# Fitting an antibody to a DUF551 surface

How does an antibody cover exposed hydrophobic side chains while satisfying the carboxylates beside them? That is the problem posed by this site on a DUF551 domain-containing protein from Alphaproteobacteria.

Target sequence: MDRYPIATAPKDGLAIIVSHPDVGAFVMCWNPTATNHLFAPGQTGMWEAPDRSMTWKEGEDGPTEWSHLPA

Starting antibody Fv: VH: QVQLVQSGAEVKKPGSSVKVSCKASGYTFKDFIISWVRQAPGQGLEYLGIIHPKRSMLNYNEKFKGRVTITADKSTSTAYMELSSLRSEDTAVYYCARMGFHKSELLEKTDVWGQGTMVTVSS VL: DVVMTQSPLSLPVTLGQPASISCRSSQSVVNLSGNTRLYWFQQRPGQSPRRLIYKVSNRASGVPDRFSGSGSGTDFTLKISRVEAEDVGVYYCMQAVQFQLTFGQGTKLEIK

Folding the sequences together gives this model.
């Protein structure tokens, strides 16, 4: 599976695999209206699981790579 | 000497909220997921949610439909779980745990659980 | 949702005899990195749970070698080769594929 830098990830709501070596890989999509006042006060937009059960903010501590979902 | 120490037992009325604290010591708090799990009397374990303080990851059990809020204060190494709109069926022991969900085999070999916090919801 | 189903739910065992607990998942518990995120926990009476087995078959720290885990696909087993009095308690399987944790119902092990 080819891996790409997170900076190139689609933010159009497409479900993709995002990852960080410390925690592993997760299926997520970009939600441009998602907020997290604990980790990212005053910011909107973050990675979110398709069922909205999980969020992961963008930035230094966020995912570092992405890949397409397997066919 | 990794420890998770939880706040004391609480008695609550239906419709109110409870906030349970979980103070960590003996490790770098921000680097590990804290999981929250509850157990009603005589029942099994039920997942509430997780937080990764450093990675800003947050997951909730959909069953609770926004009644649960999990937070962390890195400066005090303390995680919190708040459950709102309490019902009698929320009577349970609430646990925090560092379950060691890492790629590192060394970190996967151990888990640490808090002592549990009994929350009783009664009229 | 990944549903974890344990059997039996009640397991009376004679001291010194083997015990076996089955856990079935409703779908794959292999994560995107290829790790099978299936775990076993023990809860002795009046205590917090503790990890016995991580990733199907690996014993956690301090767990006696009489405990073993096995399985593949969606079918998993915890075995105790010789039950001791200290093994009384409730045993749970759990999956942690994307940190949406789900537990089996629990198996209460008792000495008959």
């Amino acid at each position: 599976m080819d891996r790409y830098p997170i900076a190139t990830a689609p933010k159009d709501g497409l479900a993709i695999i995002v990852s960080h070596p410390d925690v592993g890989a997760f299926v997520m999509c970009w939600n441009p209206t998602a907020t997290n006042h604990l980790f990212a006060p005053g910011q909107t937009g973050m990675w979110e699981a398709p069922d909205r059960s999980m969020t992961w903010k963008e930035g230094e501590d966020g995912p570092t790579e992405w890949s397409h979902l397997p066919a | 000497q990794v420890q998770l120490v939880q706040s004391g037992a609480e008695v609550k009325k239906p419709g109110s909220s409870v906030k349970v604290s979980c103070k960590a010591s003996g490790y770098t708090f921000k680097d590990f997921i804290i999981s929250w799990v509850r157990q009603a009397p005589g029942q099994g374990l039920e997942y509430l949610g997780i937080i990764h303080p450093k990675r800003s990851m947050l997951n909730y059990n959909e069953k609770f439909k926004g009644r649960v809020t999990i937070t962390a204060d890195k400066s005090t190494s303390t995680a919190y779980m708040e459950l709102s709109s309490l019902r009698s069926e929320d009577t349970a022991v609430y646990y925090c745990a560092r379950m060691g969900f890492h790629k590192s085999e060394l970190l996967e070999k151990t888990d640490v659980w808090g002592q549990g916090t009994m929350v009783t919801v009664s009229s | 949702d990944v549903v974890m189903t344990q059997s039996p739910l009640s397991l009376p065992v004679t001291l010194g005899q083997p015990a076996s607990i089955s856990c079935r998942s409703s779908q794959s518990v292999v994560n995107l990195s290829g790790n099978t995120r299936l775990y076993w926990f023990q809860q002795r009476p009046g205590q917090s749970p503790r990890r016995l087995i991580y990733k199907v078959s690996n014993r956690a720290s301090g767990v006696p070698d009489r405990f073993s885990g096995s399985g593949s696909g969606t079918d998993f087993t915890l075995k105790i080769s010789r039950v001791e009095a200290e093994d009384v308690g409730v045993y749970y399987c759990m999956q942690a594929v994307q940190f949406q944790l789900t537990f089996g119902q629990g198996t209460k092990l008792e000495i008959k």

Every structure and effect on binding here is a model's prediction, presumably reasonable but unmeasured. Numbering is sequential along each chain, without an antibody numbering scheme.

At the start, heavy-chain CDR-H2 meets target Asp22 and Asp61 and the hydrophobic Val23, Phe26, Phe39, Met54 and Trp56. Light-chain CDR-L1 and CDR-L3 lie against the strand carrying target Phe26. Each variant is built on the current lead and compared with it.

## The CDR-L1 edge

Q: What does light-chain Ser33Asp do?

A: Predicted affinity rises sharply, and this variant becomes the current lead. Neither serine nor aspartate holds a steady target contact here. Heavy-chain His52 gains packing against target Val23, but the contacts do not clearly explain so large an effect.

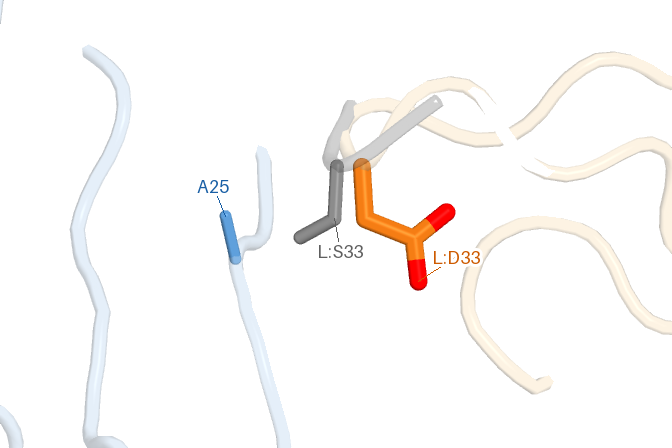
Light-chain Ser33Asp is shown near target Ala25, with the old side chain gray, the new one orange and the target blue. Dashes in these pictures mark polar contacts in a single prediction; the discussion ignores those that don't recur across predictions.

## CDR-H2 and the CDR3 loops

Q: How does heavy-chain Arg55Tyr/Met57Phe fare?

A: It comes out far behind in the prediction. In the lead, heavy-chain Arg55 forms a salt bridge with target Asp22 and hydrogen bonds with His20 and Trp56, the latter through backbone. Heavy-chain Met57 nestles among target Val23, Phe26, Met54 and Trp56. The variant cannot be placed reliably; lost charge pairing is a plausible cause, though neither replacement is isolated.

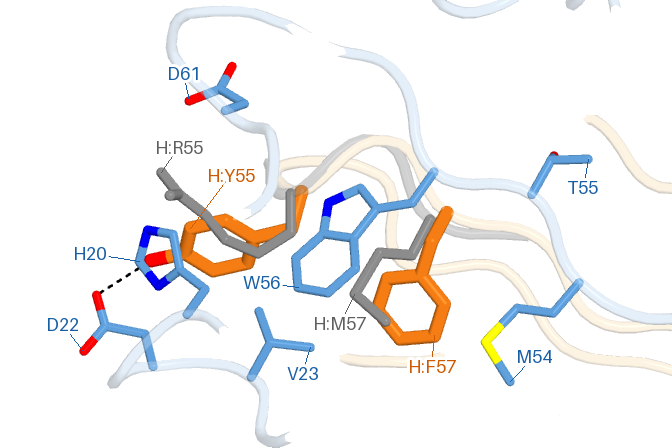
Heavy-chain Arg55Tyr/Met57Phe is shown with target His20, Asp22, Val23 and Trp56.

Q: And heavy-chain Arg55Tyr/Leu58Tyr?

A: This pair is far less likely to bind, by the model, which finds no dependable pose. It replaces a leucine resting on target Phe39 and again removes the arginine, casting suspicion on the shared replacement.

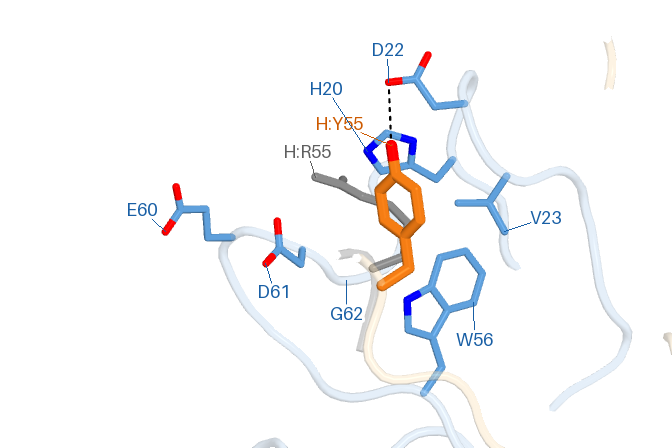
Heavy-chain Arg55Tyr is shown with target His20, Asp22 and Asp61.

Q: What follows from heavy-chain Met57Tyr/His102Tyr?

A: Predicted affinity falls steeply. Besides the methionine's packing, the lead uses CDR-H3 His102 to contact target Asp22 and Val23, with a hydrogen bond to that aspartate's backbone. The variant's placement is uncertain, and either tyrosine could be responsible.

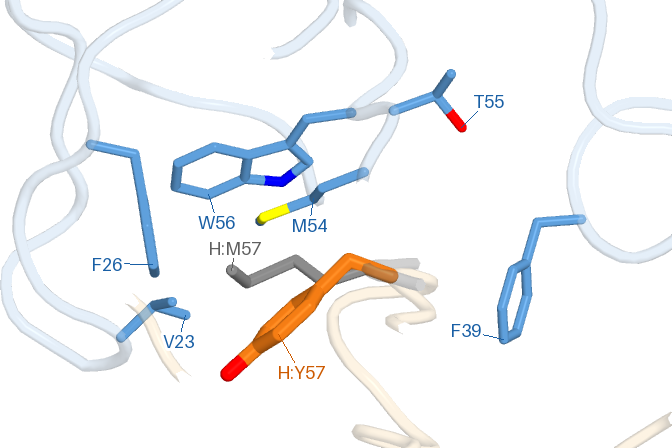
Heavy-chain Met57Tyr is shown with target Val23, Phe26, Met54 and Trp56.

Q: What about light-chain Gln98Asn/Phe99Val, in CDR-L3?

A: The pair is predicted to be very harmful. Both original residues lie against target Phe26, and the glutamine hydrogen-bonds to the backbone of target Val27. Shorter side chains may fail to reach this strand, although there is no trustworthy pose to inspect.

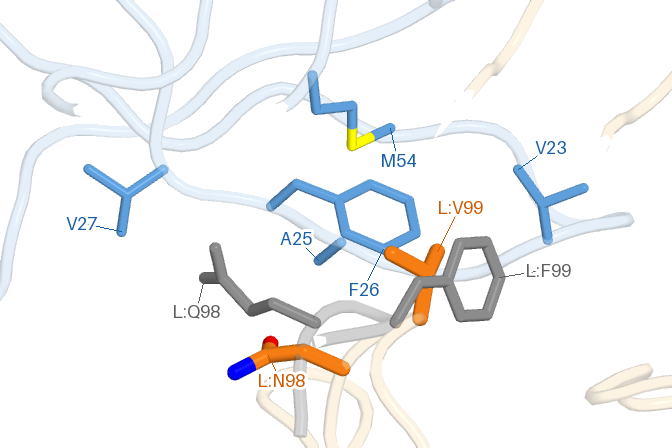
Light-chain Gln98Asn/Phe99Val is shown with target Phe26 and Val27.

Q: How does heavy-chain His102Tyr with light-chain Gln100Met compare?

A: It is a poorer predicted binder. Tyrosine only grazes target Asp22 and Val23, losing the histidine's hydrogen bond, while methionine loses the glutamine's bond to target Ser53. Heavy-chain Lys103 gains a backbone bond to target Asp22 but approaches the similarly charged target Arg3. The polar losses may outweigh the gain.

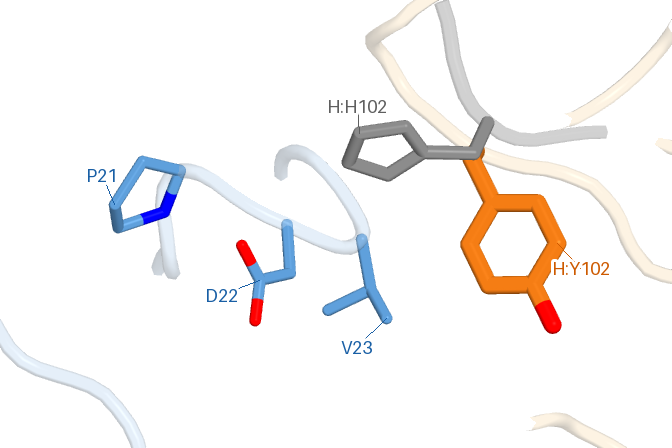
Heavy-chain His102Tyr is shown with target Pro21, Asp22 and Val23.

Q: What is the effect of heavy-chain Pro53Asn/Gly100Thr?

A: It comes out ahead in the prediction, and both replacements are carried forward. Heavy-chain position 53 remains marginal to the interface, and position 100 has no steady contact. Elsewhere, heavy-chain His102 gains a hydrogen bond to target Asp22, and light-chain Asn31 one to the target Ala25 backbone, while bonds to target Ser53 and Val27 disappear. Replacing proline and glycine changes backbone preferences, so the benefit may come through loop shape.

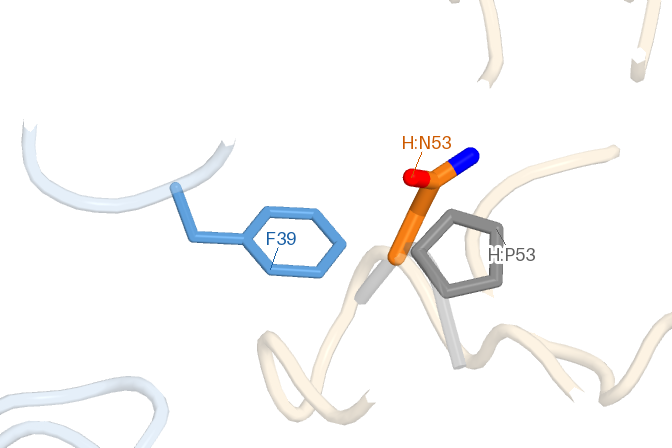
Heavy-chain Pro53Asn is shown with target Phe39.

## Around the target's acidic loops

Q: Where does heavy-chain Arg55Tyr/Ser56Val land?

A: It lands far behind in the prediction, without a settled pose. In the current lead, heavy-chain Ser56 touches target Phe39 and Lys57 and hydrogen-bonds to target Asp61. Valine lacks the hydroxyl and tyrosine the arginine's charge, so both target aspartates may lose partners.

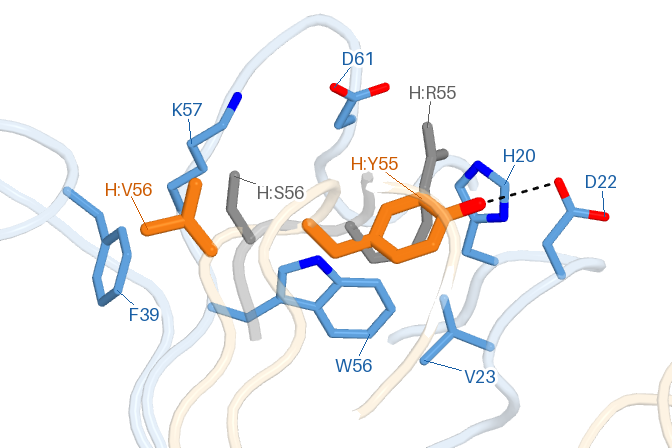
Heavy-chain Arg55Tyr/Ser56Val is shown with target Asp22, Phe39 and Asp61.

Q: What does heavy-chain Arg55Trp do alone?

A: It makes a far poorer predicted binder that the model cannot place with confidence. Here the loss belongs to this position alone, presumably because a neutral ring cannot reproduce the arginine's bonding to target His20 and Asp22.

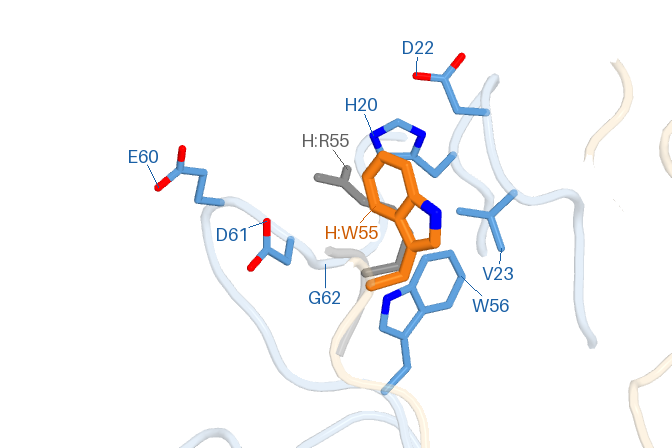
Heavy-chain Arg55Trp is shown with target His20, Asp22 and Trp56.

Q: How does heavy-chain Ser56Ile/Met57Leu fare?

A: Binding becomes much less likely, by the model. Isoleucine cannot keep the serine's hydrogen bond to target Asp61, and branched leucine may fit the hydrophobic patch differently from methionine. Without a reliable structure, both explanations remain tentative.

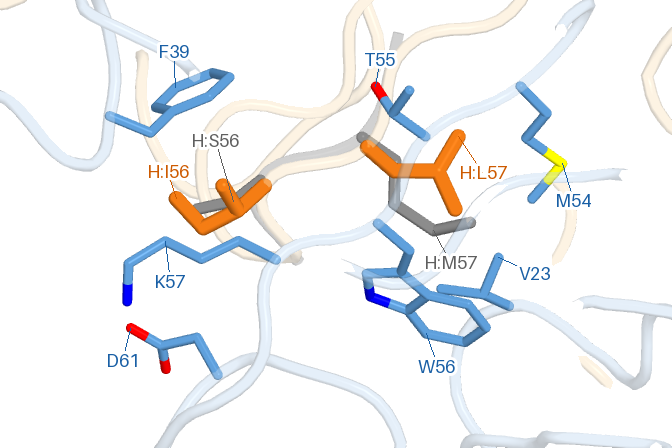
Heavy-chain Ser56Ile/Met57Leu is shown with target Phe39, Met54, Trp56 and Asp61.

## The flanks of CDR-H2 and CDR-L1

Q: What happens with heavy-chain Asn53Pro and light-chain Asp33Gly?

A: Predicted affinity falls a long way, and no convincing pose emerges. Proline returns where asparagine skims target Phe39 and Asp61, while glycine removes a side chain that now rests against target Gly24. Either could alter its loop's shape.

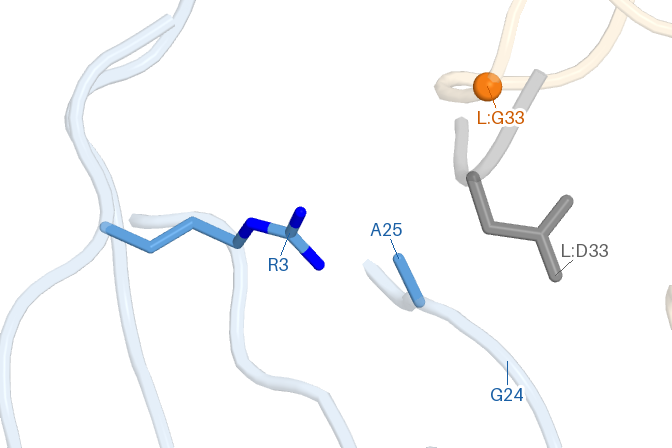
Light-chain Asp33Gly is shown with target Arg3, Gly24 and Ala25.

Q: And heavy-chain Leu58Lys with light-chain Asp33Glu?

A: Together they are predicted to be very harmful. Lysine keeps the leucine's contact with target Phe39 and adds Leu38, but glutamate loses the aspartate's contact with target Gly24. Light-chain Asn31 and Arg37 also lose hydrogen bonds to the target backbone. The longer acid may unsettle CDR-L1, though the lysine cannot be ruled out.

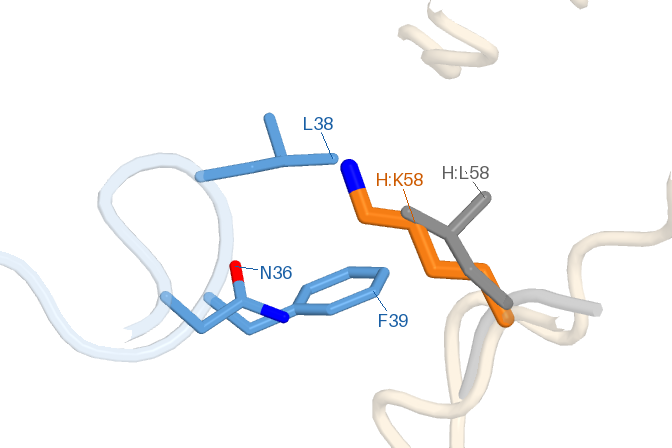
Heavy-chain Leu58Lys is shown with target Asn36, Leu38 and Phe39.

Q: What does heavy-chain Lys54Ile do?

A: It gives a much poorer predicted binder. Lysine only brushes target Asp22 and Asp61, and isoleucine only the latter. Heavy-chain Arg55 loses packing against target Asp22, as does light-chain Leu32 against target Phe26. Positive charge near the acids may matter even without close contact.

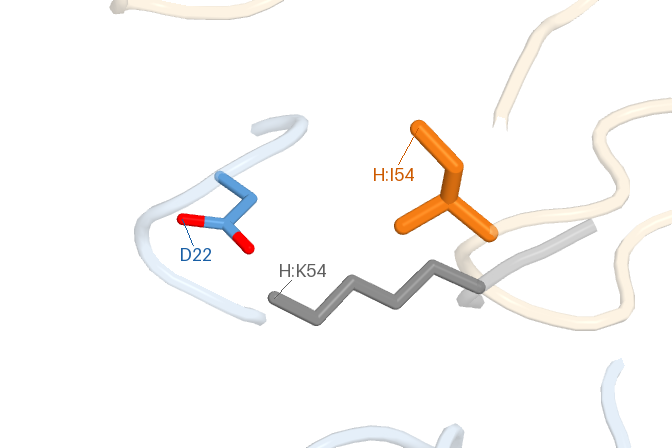
Heavy-chain Lys54Ile is shown with target Asp22.

## The acidic site and the hydrophobic patch

Q: How does heavy-chain Arg55Lys compare?

A: Predicted affinity falls. Lysine forms salt bridges with target Asp22 and Asp61 and keeps the backbone bond with Trp56, but loses the His20 hydrogen bond and Val23 packing. Heavy-chain Ser56 also lets go of target Asp61. Charge alone seems insufficient to replace arginine's broad hydrogen-bonding head.

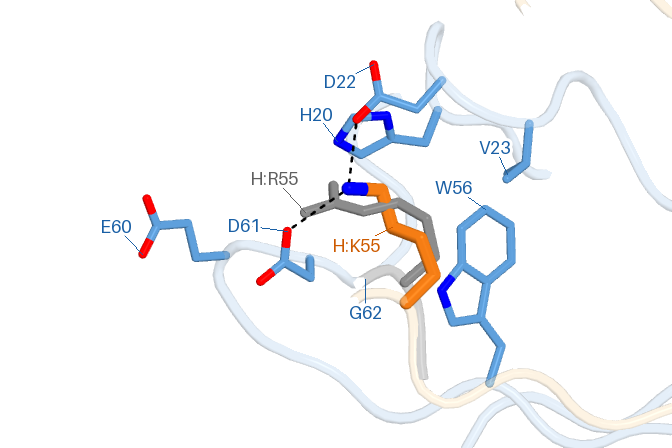
Heavy-chain Arg55Lys is shown with target His20, Asp22 and Asp61.

Q: What about heavy-chain Met57Glu?

A: By the model, it is far less likely to bind, and its pose is unresolved. Burying a carboxylate among target Val23, Phe26, Met54 and Trp56 probably strips away water without compensation.

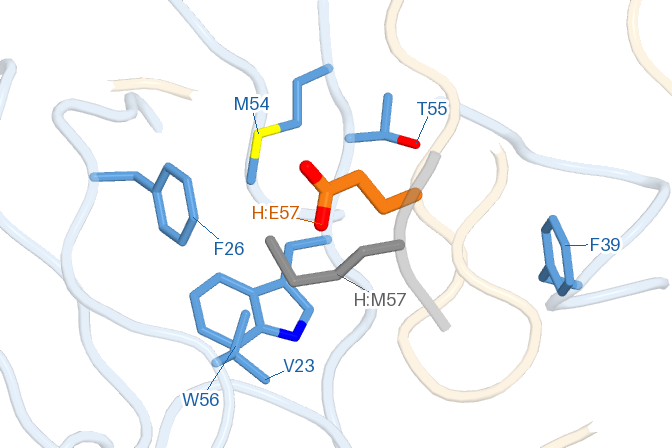
Heavy-chain Met57Glu is shown with target Val23, Phe26, Met54 and Trp56.

Q: What follows from heavy-chain Arg55Gln?

A: The replacement is predicted to be strongly harmful. Glutamine retains contact with target Val23 and the backbone bond with Trp56, but gives up His20, Asp22 and Asp61. The larger penalty than with lysine suggests that positive charge matters here.

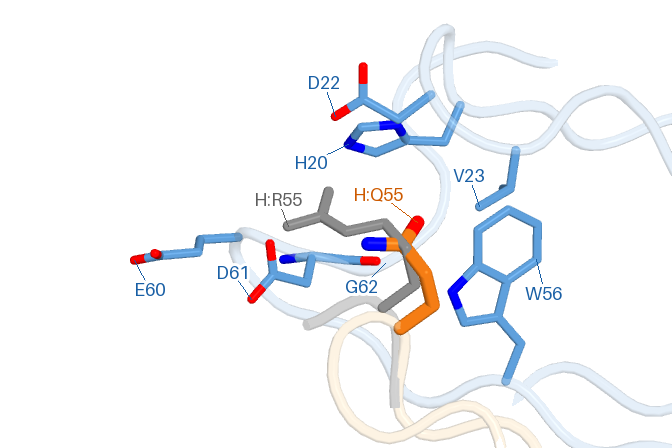
Heavy-chain Arg55Gln is shown with target His20, Asp22, Val23 and Trp56.

Q: How does heavy-chain Asn53Phe/Met57Phe fare?

A: It is a better predicted binder and becomes the current lead. Heavy-chain Phe53 packs against target Phe39, which asparagine only skimmed. Heavy-chain Phe57 keeps target Val23, Met54 and Trp56, though not Phe26. Hydrogen bonds to the target Ser53 and Val27 backbones return, while those gained at target Asp22 and Ala25 go. Aromatic packing plausibly helps, but neither ring can take sole credit.

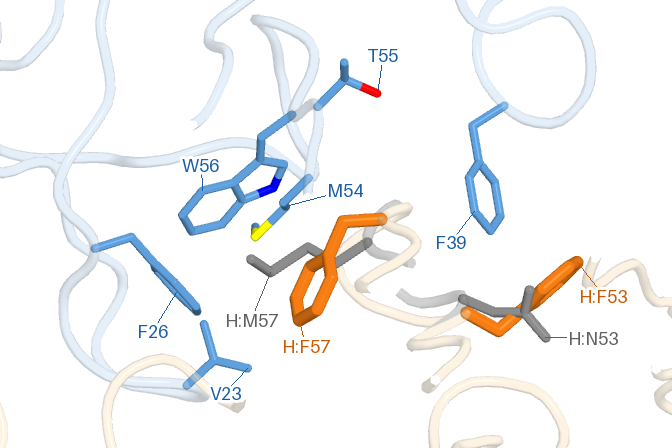
Heavy-chain Asn53Phe/Met57Phe is shown with target Val23, Phe39, Met54 and Trp56.

Q: What is the effect of heavy-chain Phe53His/His102Tyr?

A: It comes out far behind in the prediction, with no dependable pose. A more polar ring replaces the one against target Phe39, and a larger ring the one against target Asp22. Every variant containing heavy-chain Tyr102 trails its lead, but none tests it alone.

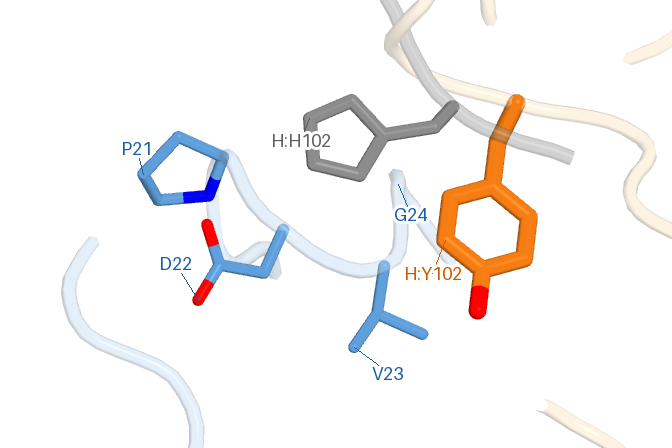
Heavy-chain His102Tyr is shown with target Pro21, Asp22, Val23 and Gly24.

## The whole interface

The best variant combines heavy-chain Pro53Phe/Met57Phe/Gly100Thr with light-chain Ser33Asp. It is a far better predicted binder than the start, with a confidently modelled interface.

Final sequence: VH: QVQLVQSGAEVKKPGSSVKVSCKASGYTFKDFIISWVRQAPGQGLEYLGIIHFKRSFLNYNEKFKGRVTITADKSTSTAYMELSSLRSEDTAVYYCARMTFHKSELLEKTDVWGQGTMVTVSS VL: DVVMTQSPLSLPVTLGQPASISCRSSQSVVNLDGNTRLYWFQQRPGQSPRRLIYKVSNRASGVPDRFSGSGSGTDFTLKISRVEAEDVGVYYCMQAVQFQLTFGQGTKLEIK

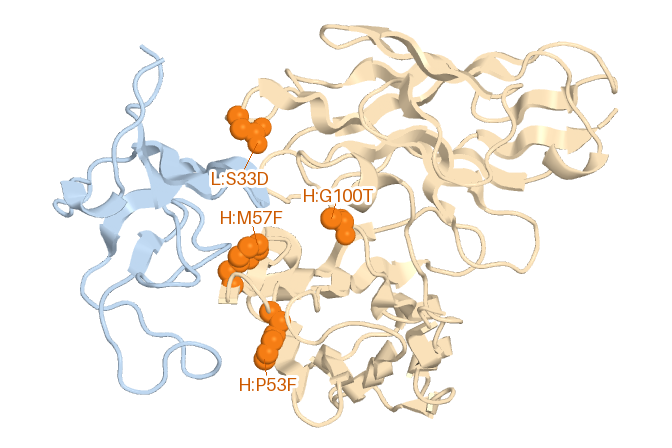
The final complex is shown with the target pale blue, the binder pale orange and side chains differing from the start as orange spheres.

The predictions favor arginine at heavy-chain 55, facing target His20 and Asp22, flanked by lysine at 54 and serine at 56, whose hydroxyl can pair with target Asp61. They favor phenylalanines together at heavy-chain 53 and 57, covering target Phe39 and the patch around target Trp56. Heavy-chain Thr100 and His102 are worth keeping, on evidence from paired replacements.

On the light chain, the predictions favor aspartate at 33, with Gln98 and Phe99 retained against target Phe26. They disfavor shortening that pair, replacing heavy-chain Arg55 even with lysine, exchanging heavy-chain Lys54 for isoleucine, or putting an acid into the hydrophobic patch.